# Side-chain swaps in a nanobody against the toxin RelE

The target was the bacterial addiction module toxin RelE: MEFIETPTFTRLILELLTDDEYRELQNLLIEDPERGEIIKGGGGIRKVRYALPGRGKSGGIRVIYYLVAKESQILMLLAYPKSRKDNLTDRETAILRSIVKEL

The starting nanobody, numbered sequentially along its chain, was: EVQLQESGGGLVQAGGSLRLSCAASGSLAGVSSFGWYRQAPGKQREVVAVIRIDGIARYVDSVKGRFTISRDNAKNTVYLQMNSLKPEDTAVYYCNVLYWGSGLDEEWGKGTLVTVSS

Predicted complex (target, then binder):
């Protein structure tokens, strides 16, 4: 399984997780690539919740990704803390759909 | 809207130091973090360091211990102190802001060239 990060995702994950925490998230997605929920109108993008055990109830993040099952690839698109944002707007969803549509 | 202007780039010998500045003007409403990116010839633009509006700084492994990102809140200026420079640090360096939300809203500076000679 190959992880492909957009430049935006790389920046966001650098802000949010340690290297060990990110590796744990990657392992969760390797174990079950379809773990995240499909986002309506996103053309197949998924949202997965990652909880940070040592950071309390508000320490979780949301990760938006796209599974390219044919190529055994996971495209990592966005990450954000739960406290900052609950759901993507329709506009944000459409932007991500257009990105994955070109794969 | 934020407008960004980088300065401080130039030619420096390996082992040397440079300090880049990124002056932000306009409203900072909605800004969650500042970042420095770089783009070497023939390569994709890559993040180097970020500083959140709350002051937490993070670095990619290739620059840890050599680069320091900092922010002067009074001047709305973000700095990148680059020490122990190597030829592979040669790139155009860009300042960037990220707005609250999903991270899809960004503003970029025009870039400043750093050349490290051996």
């Amino acid at each position: 399984m190959e992880f492909i990060e957009t430049p935006t995702f790389t920046r966001l994950i650098l802000e949010l997780l340690t290297d060990d925490e990110y590796r744990e998230l990657q392992n969760l997605l390797i174990e079950d690539p379809e773990r995240g929920e499909i986002i309506k109108g996103g053309g197949g993008i998924r949202k997965v919740r990652y909880a940070l055990p040592g950071r309390g109830k508000s320490g979780g993040i949301r990760v938006i990704y796209y599974l390219v099952a044919k190529e055994s690839q996971i495209l990592m698109l966005l990450a954000y803390p739960k406290s900052r944002k609950d759901n993507l707007t329709d506009r944000e969803t459409a932007i991500l759909r257009s990105i994955v549509k070109e794969l | 809207e934020v407008q960004l202007q980088e300065s401080g780039g130039g030619l420096v010998q390996a082992g040397g130091s440079l300090r880049l500045s990124c002056a932000a003007s306009g409203s900072l409403a909605g800004v969650s973090s500042f970042g420095w990116y770089r783009q070497a010839p023939g390569k994709q633009r890559e993040v180097v360091a970020v500083i959140r509006i709350d002051g937490i700084a993070r670095y990619v492994d290739s620059v840890k211990g050599r680069f320091t990102i900092s922010r002067d809140n009074a001047k709305n200026t973000v700095y990148l102190q680059m020490n122990s420079l190597k030829p592979e640090d040669t790139a155009v360096y860009y300042c960037n802001v990220l707005y609250w939300g999903s991270g899809l809203d960004e503003e970029w500076g025009k870039g400043t060239l750093v050349t490290v000679s051996s």

Structures and binding outcomes alike were computed, and none was measured.

## Trial 1: valine 97 to glycine

This swap in the binder's CDR3 loop weakened the modelled interaction relative to the starting design, which served as the reference. Val97 had only grazed the target's Arg11, yet the glycine variant could not be placed reliably on RelE. The valine may have braced the base of the loop, which flexible glycine would do poorly.

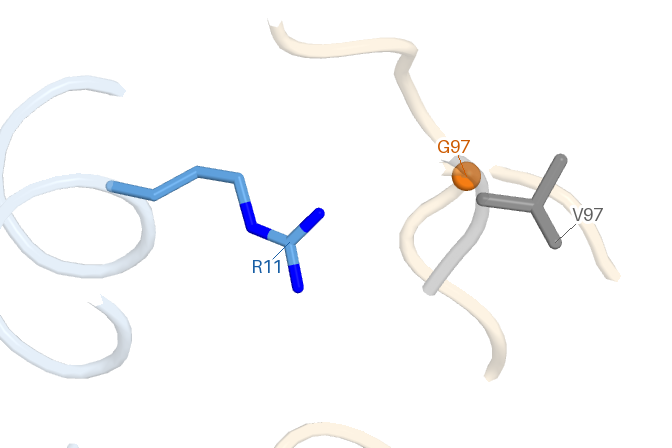
Valine 97 to glycine near Arg11, with the old side chain in gray, the new in orange and the target in blue. Each close-up shows one of several predicted models, with close polar atoms joined by dashes; the text goes by what most predictions agree on, which may be fewer bonds.

## Trial 2: asparagine 96 to phenylalanine

Phenylalanine at this CDR3 position was predicted to be harmful. Asn96 had formed a hydrogen bond with the target's Arg11, and after the swap the binding geometry was uncertain. The ring could not replace that bond and may have been too bulky.

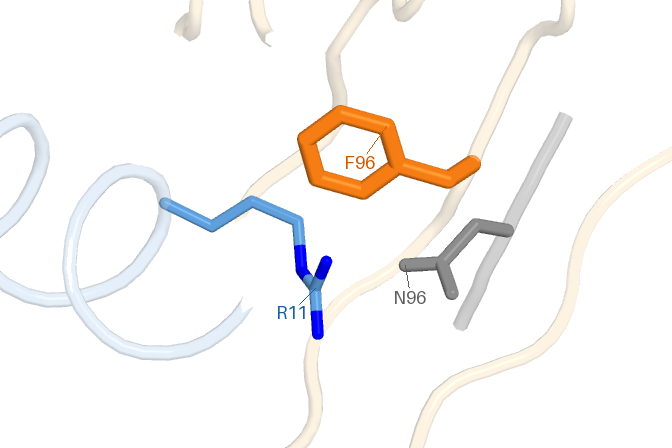
Asparagine 96 to phenylalanine, with the target's Arg11.

## Trial 3: leucine 104 to arginine

The modelled interaction stayed about the same, and the reference was kept. Leu104 in CDR3 had rested against the target's Leu78, Glu92 and Ile95, whereas arginine found no lasting partner. The binder's Ser33 and Ser102 each lost a hydrogen bond, but its Ser32 and Arg58 gained bonds to the target's Glu15 and Leu17 backbone, respectively, perhaps compensating.

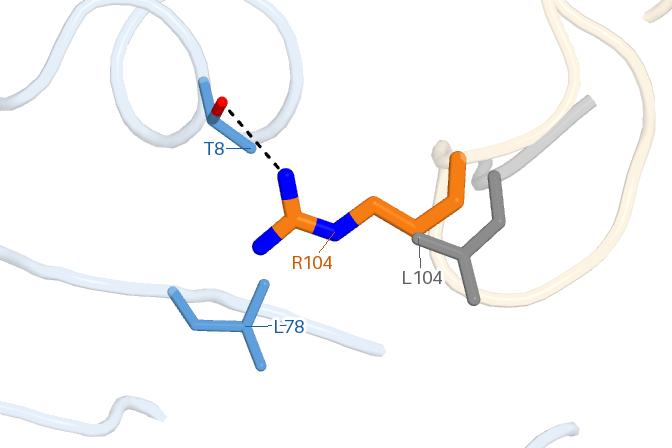
Leucine 104 to arginine near the target's Thr8 and Leu78, with the old binder laid onto the new pose.

## Trial 4: leucine 98 to proline

Predicted binding became weaker. Leu98 in CDR3 had lain against the target's Arg11 and Leu12, and the proline variant had no dependable placement. Proline shortens the hydrophobic reach and constrains the backbone, and either effect could have been responsible.

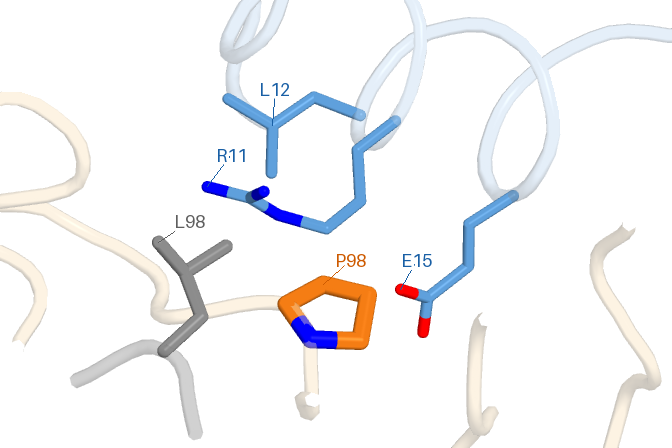
Leucine 98 to proline, with the target's Arg11, Leu12 and Glu15.

## Trial 5: tyrosine 59 to leucine

This CDR2 swap was predicted to be harmless but brought no gain, so it was not kept. Both side chains only brushed the target's Leu14, suggesting a peripheral position. The binder's Val47 lost contact with the target's Thr10 at no evident cost.

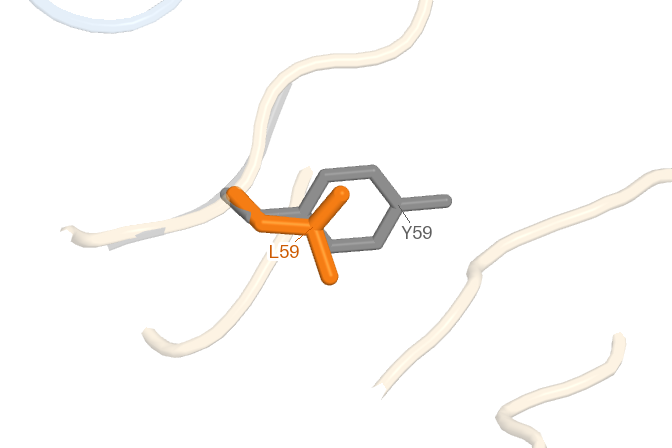
Tyrosine 59 to leucine, with no target residue close enough to be drawn.

## Trial 6: glycine 101 to leucine

With leucine in this part of CDR3, the modelled interaction got weaker. Gly101 had skimmed the target's Tyr80, Arg84 and Lys85, while the variant's position on RelE was unresolved. A large, branched side chain may have crowded the loop.

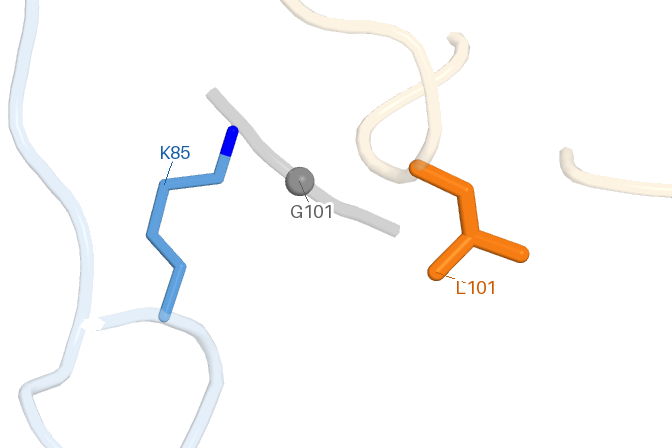
Glycine 101 to leucine, with the target's Lys85.

## Trial 7: serine 33 to alanine

The prediction for this CDR1 swap was weaker binding. Ser33 had hydrogen-bonded to the target's Arg11 and Glu15, with a further backbone bond to Arg11. The alanine variant yielded no trustworthy complex. Since alanine is serine without its hydroxyl, that group probably mattered: it can accept a bond from arginine and donate one to glutamate.

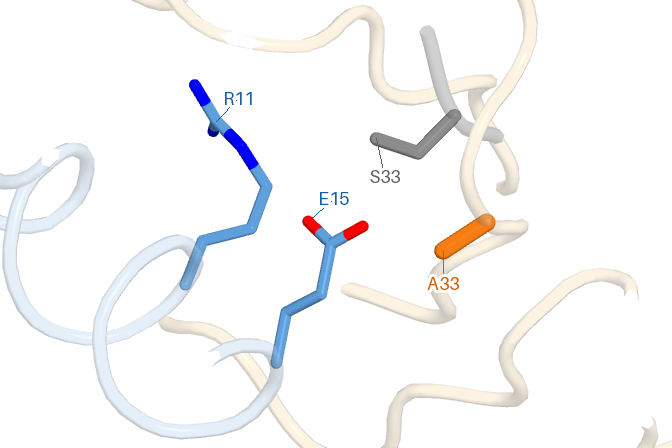
Serine 33 to alanine, with the target's Arg11 and Glu15.

## Trial 8: glycine 103 to proline

The modelled interaction became much stronger, and this variant became the reference. Gly103 in CDR3 had made only glancing contact with the target's Thr8 and Leu12, whereas proline nestled against Leu12, Leu78 and Lys85. Its ring supplied nonpolar surface and may also have stiffened the loop in a suitable shape.

The binder's Trp100, Arg52 and Gln44 gained contacts with the target's Leu12, Glu15 and Pro7, respectively. The improved fit apparently outweighed hydrogen bonds lost by the binder's Asn96, Ser102 and Ser33 backbone.

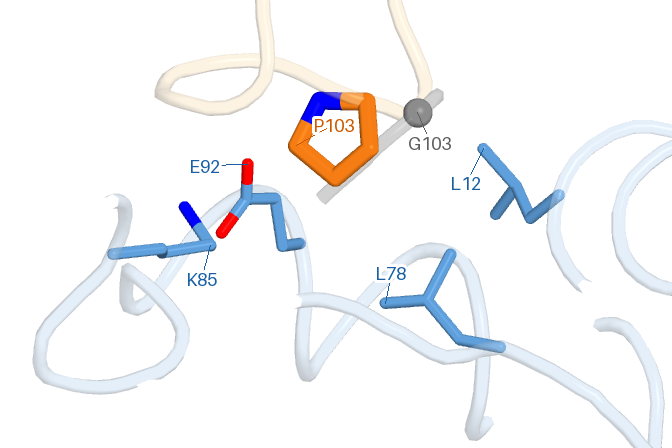
Glycine 103 to proline, with the target's Leu12, Leu78, Lys85 and Glu92.

## Trial 9: glutamate 106 to methionine

Methionine was predicted to be helpful, and the new reference carried it alongside Pro103. Glu106 in CDR3 had hydrogen-bonded to the target's Thr8, whereas methionine leaned on Arg11. The binder's Tyr37 gave up a hydrogen bond to that arginine, and its Gln44 left the target's Pro7. Arginine has a hydrocarbon stem beneath its charged tip, and a flexible nonpolar neighbor plausibly suited it.

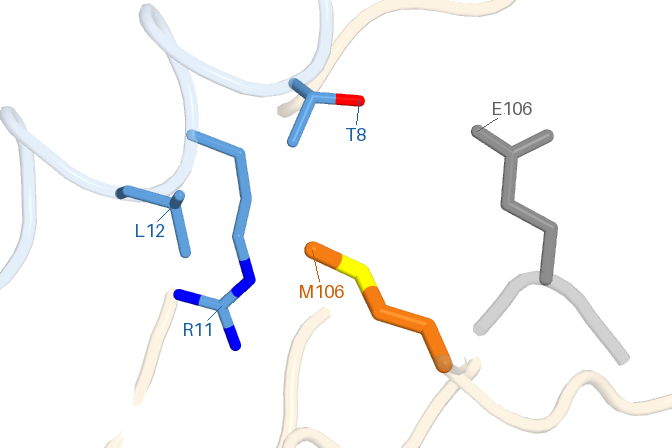
Glutamate 106 to methionine near the target's Thr8, Arg11 and Leu12, with the old binder laid onto the new pose.

## Trial 10: valine 50 to phenylalanine

Enlarging this CDR2 residue weakened the modelled interaction. Phenylalanine touched the same target residues as valine: Arg11, Leu14 and Glu15. However, the binder's Val47 and Arg58 both lost contact with Leu14, suggesting that the ring held its neighbors away from the helix. The binder's Asp61 also moved from the target's similarly charged Asp19, evidently without offsetting the loss.

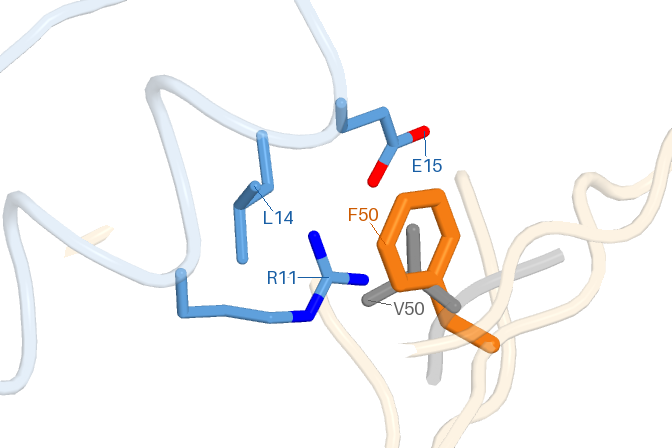
Valine 50 to phenylalanine, with the target's Arg11, Leu14 and Glu15.

## Trial 11: aspartate 105 to asparagine

This swap was predicted to be very harmful. Asp105 in CDR3 had formed a salt bridge with the target's Arg91, but asparagine held no consistent contact. Because the two side chains are nearly the same size, the negative charge was probably what counted.

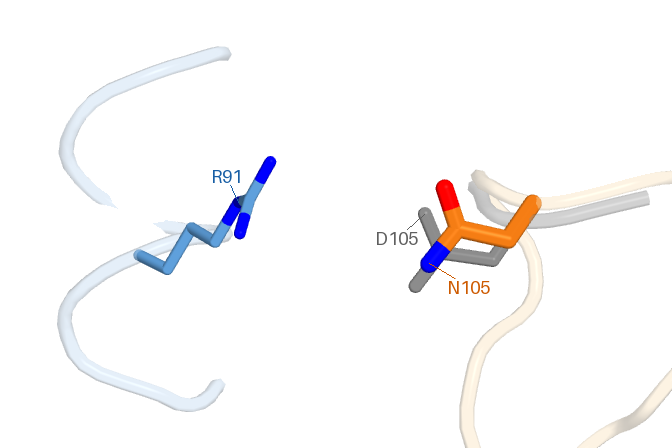
Aspartate 105 to asparagine, with the target's Arg91.

## Trial 12: asparagine 96 to lysine

Predicted binding fell sharply. In this reference, Asn96 of CDR3 had only marginal contact with the target's Arg11, so a lost hydrogen bond could not explain the result. The lysine variant could not be positioned with confidence. Like phenylalanine, lysine may have been too large, and its charge could also have repelled the arginine.

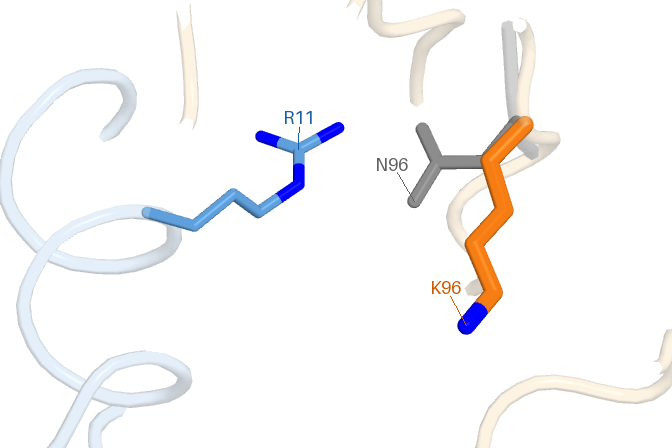
Asparagine 96 to lysine near the target's Arg11, with the variant laid onto the earlier design's pose.

## Trial 13: leucine 98 to tyrosine

Tyrosine made the modelled interaction much weaker. It kept leucine's contacts with the target's Arg11 and Leu12, but the binder's Pro103 lost Leu12, Met106 lost Arg11, and Ser32 lost its hydrogen bond to the target's Arg84. A new bond from the binder's Trp100 to the target's Glu15 did not compensate. Together with the proline result, this suggested a CDR3 site closely fitted to leucine's size and shape.

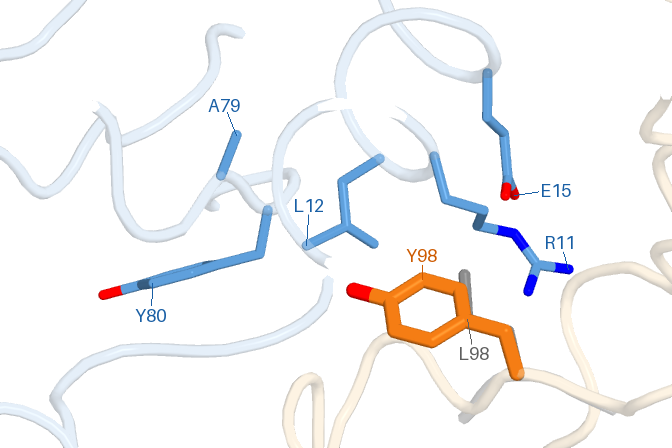
Leucine 98 to tyrosine, with the target's Arg11, Leu12, Glu15, Ala79 and Tyr80.

## Trial 14: serine 33 to aspartate

The swap was predicted to do substantial harm. Serine's hydrogen bonds from CDR1 to the target's Arg11 and Glu15 disappeared, and aspartate pressed against Glu15, bringing two negative charges together. Like alanine, it lacked the bridging hydroxyl, and it probably added repulsion.

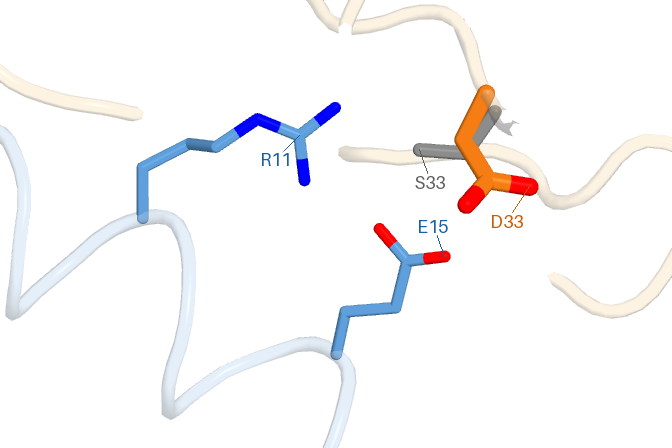
Serine 33 to aspartate, with the target's Arg11 and Glu15.

## Trial 15: arginine 52 to isoleucine

Little changed in the modelled interaction, and the reference stood. Both residues lay against the target's Glu15. The positive charge at this CDR2 position therefore seemed dispensable, despite its acidic neighbor.

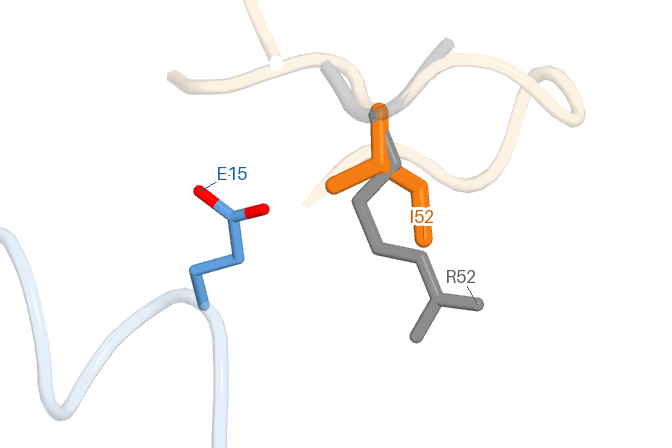
Arginine 52 to isoleucine, with the target's Glu15.

## Trial 16: valine 50 to glutamate

Much weaker binding was predicted. Val50 in CDR2 had fitted against the target's Arg11, Leu14 and Glu15, whereas the glutamate variant had no well-defined binding arrangement. A carboxylate beside Leu14 and Glu15 would likely be poorly solvated and repelled. Considered with phenylalanine, this pointed to a compact, nonpolar side chain.

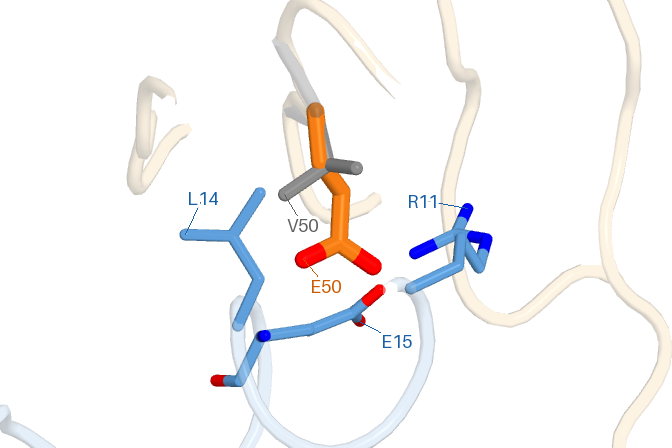
Valine 50 to glutamate near the target's Arg11, Leu14 and Glu15, with the variant laid onto the earlier design's pose.

## Trial 17: glycine 101 to serine

Serine was predicted to be harmless, though without benefit, and was not carried forward. It preserved the backbone hydrogen bond that Gly101 made to the target's Lys85 in this reference. The binder's Arg58 drew near the target's Arg55 with no apparent penalty. This CDR3 position seemed to accept a small side chain, although leucine had been tried on a different reference.

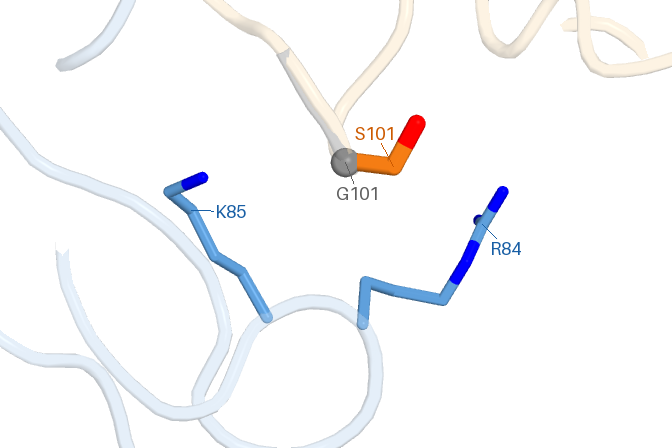
Glycine 101 to serine, with the target's Arg84 and Lys85.

## Trial 18: tryptophan 100 to arginine

The modelled interaction weakened greatly. Trp100 in CDR3 had spread across the target's Leu12, Glu15, Leu16, Tyr80, Pro81 and Arg84, while arginine merely skirted Arg84. The binder's Ser32, Leu98 and Gly101 also lost contacts. Hydrogen bonds regained by its Ser33, Asn96 and Ser102 did not make up for this, probably because a slender, charged chain could not fill the broad, largely hydrophobic site.

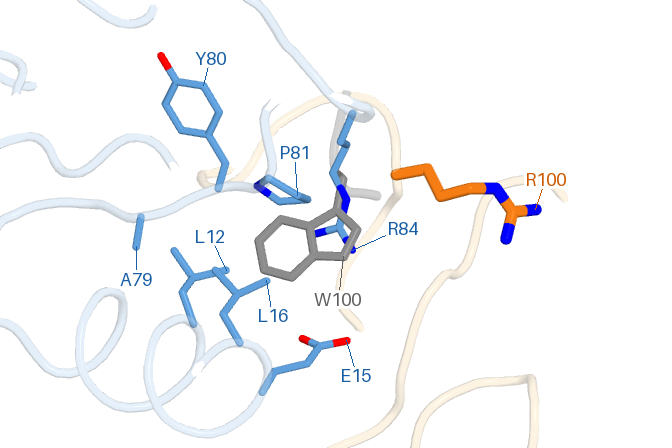
Tryptophan 100 to arginine, with the target's Leu12, Glu15, Leu16, Ala79, Tyr80, Pro81 and Arg84.

## The resulting design

The best design combined glycine 103 to proline with glutamate 106 to methionine. It was predicted to bind much more strongly than the starting nanobody, with moderate confidence in its modelled interface.

Its sequence was: EVQLQESGGGLVQAGGSLRLSCAASGSLAGVSSFGWYRQAPGKQREVVAVIRIDGIARYVDSVKGRFTISRDNAKNTVYLQMNSLKPEDTAVYYCNVLYWGSPLDMEWGKGTLVTVSS

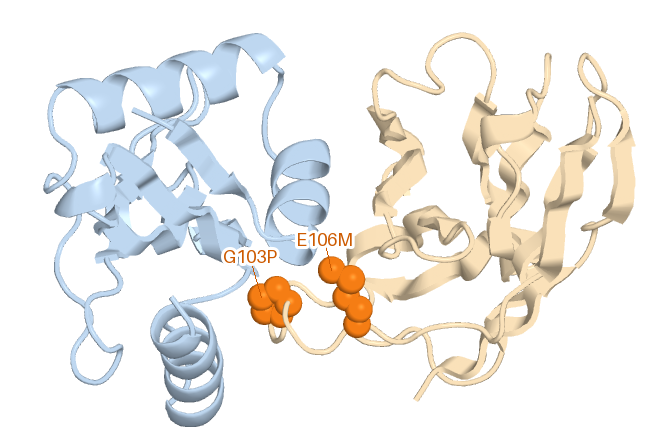
The whole final complex, with the target in pale blue, the binder in pale orange and the side chains that differ from the start as orange spheres.

## What RelE asked of a binder

The predictions favored close nonpolar packing around the target helix bearing Arg11, Leu12, Leu14 and Glu15. On the binder, this meant compact Val50, medium-sized Leu98, the broad ring of Trp100, rigid Pro103 and flexible Met106. They also favored a hydroxyl at binder position 33 to bridge the target's Arg11 and Glu15, and a negative charge at 105 to pair with its Arg91.

Binder positions 52, 59 and 104 each tolerated the one swap tried, and 101 accepted serine. The predictions disfavored large side chains at 96 and 101, aromatic rings at 50 and 98, acids at 33 and 50, glycine at 97, proline at 98 and arginine at 100. Several of these swaps appeared to disturb neighboring contacts, so the models favored side chains that filled their own space while leaving their neighbors in place.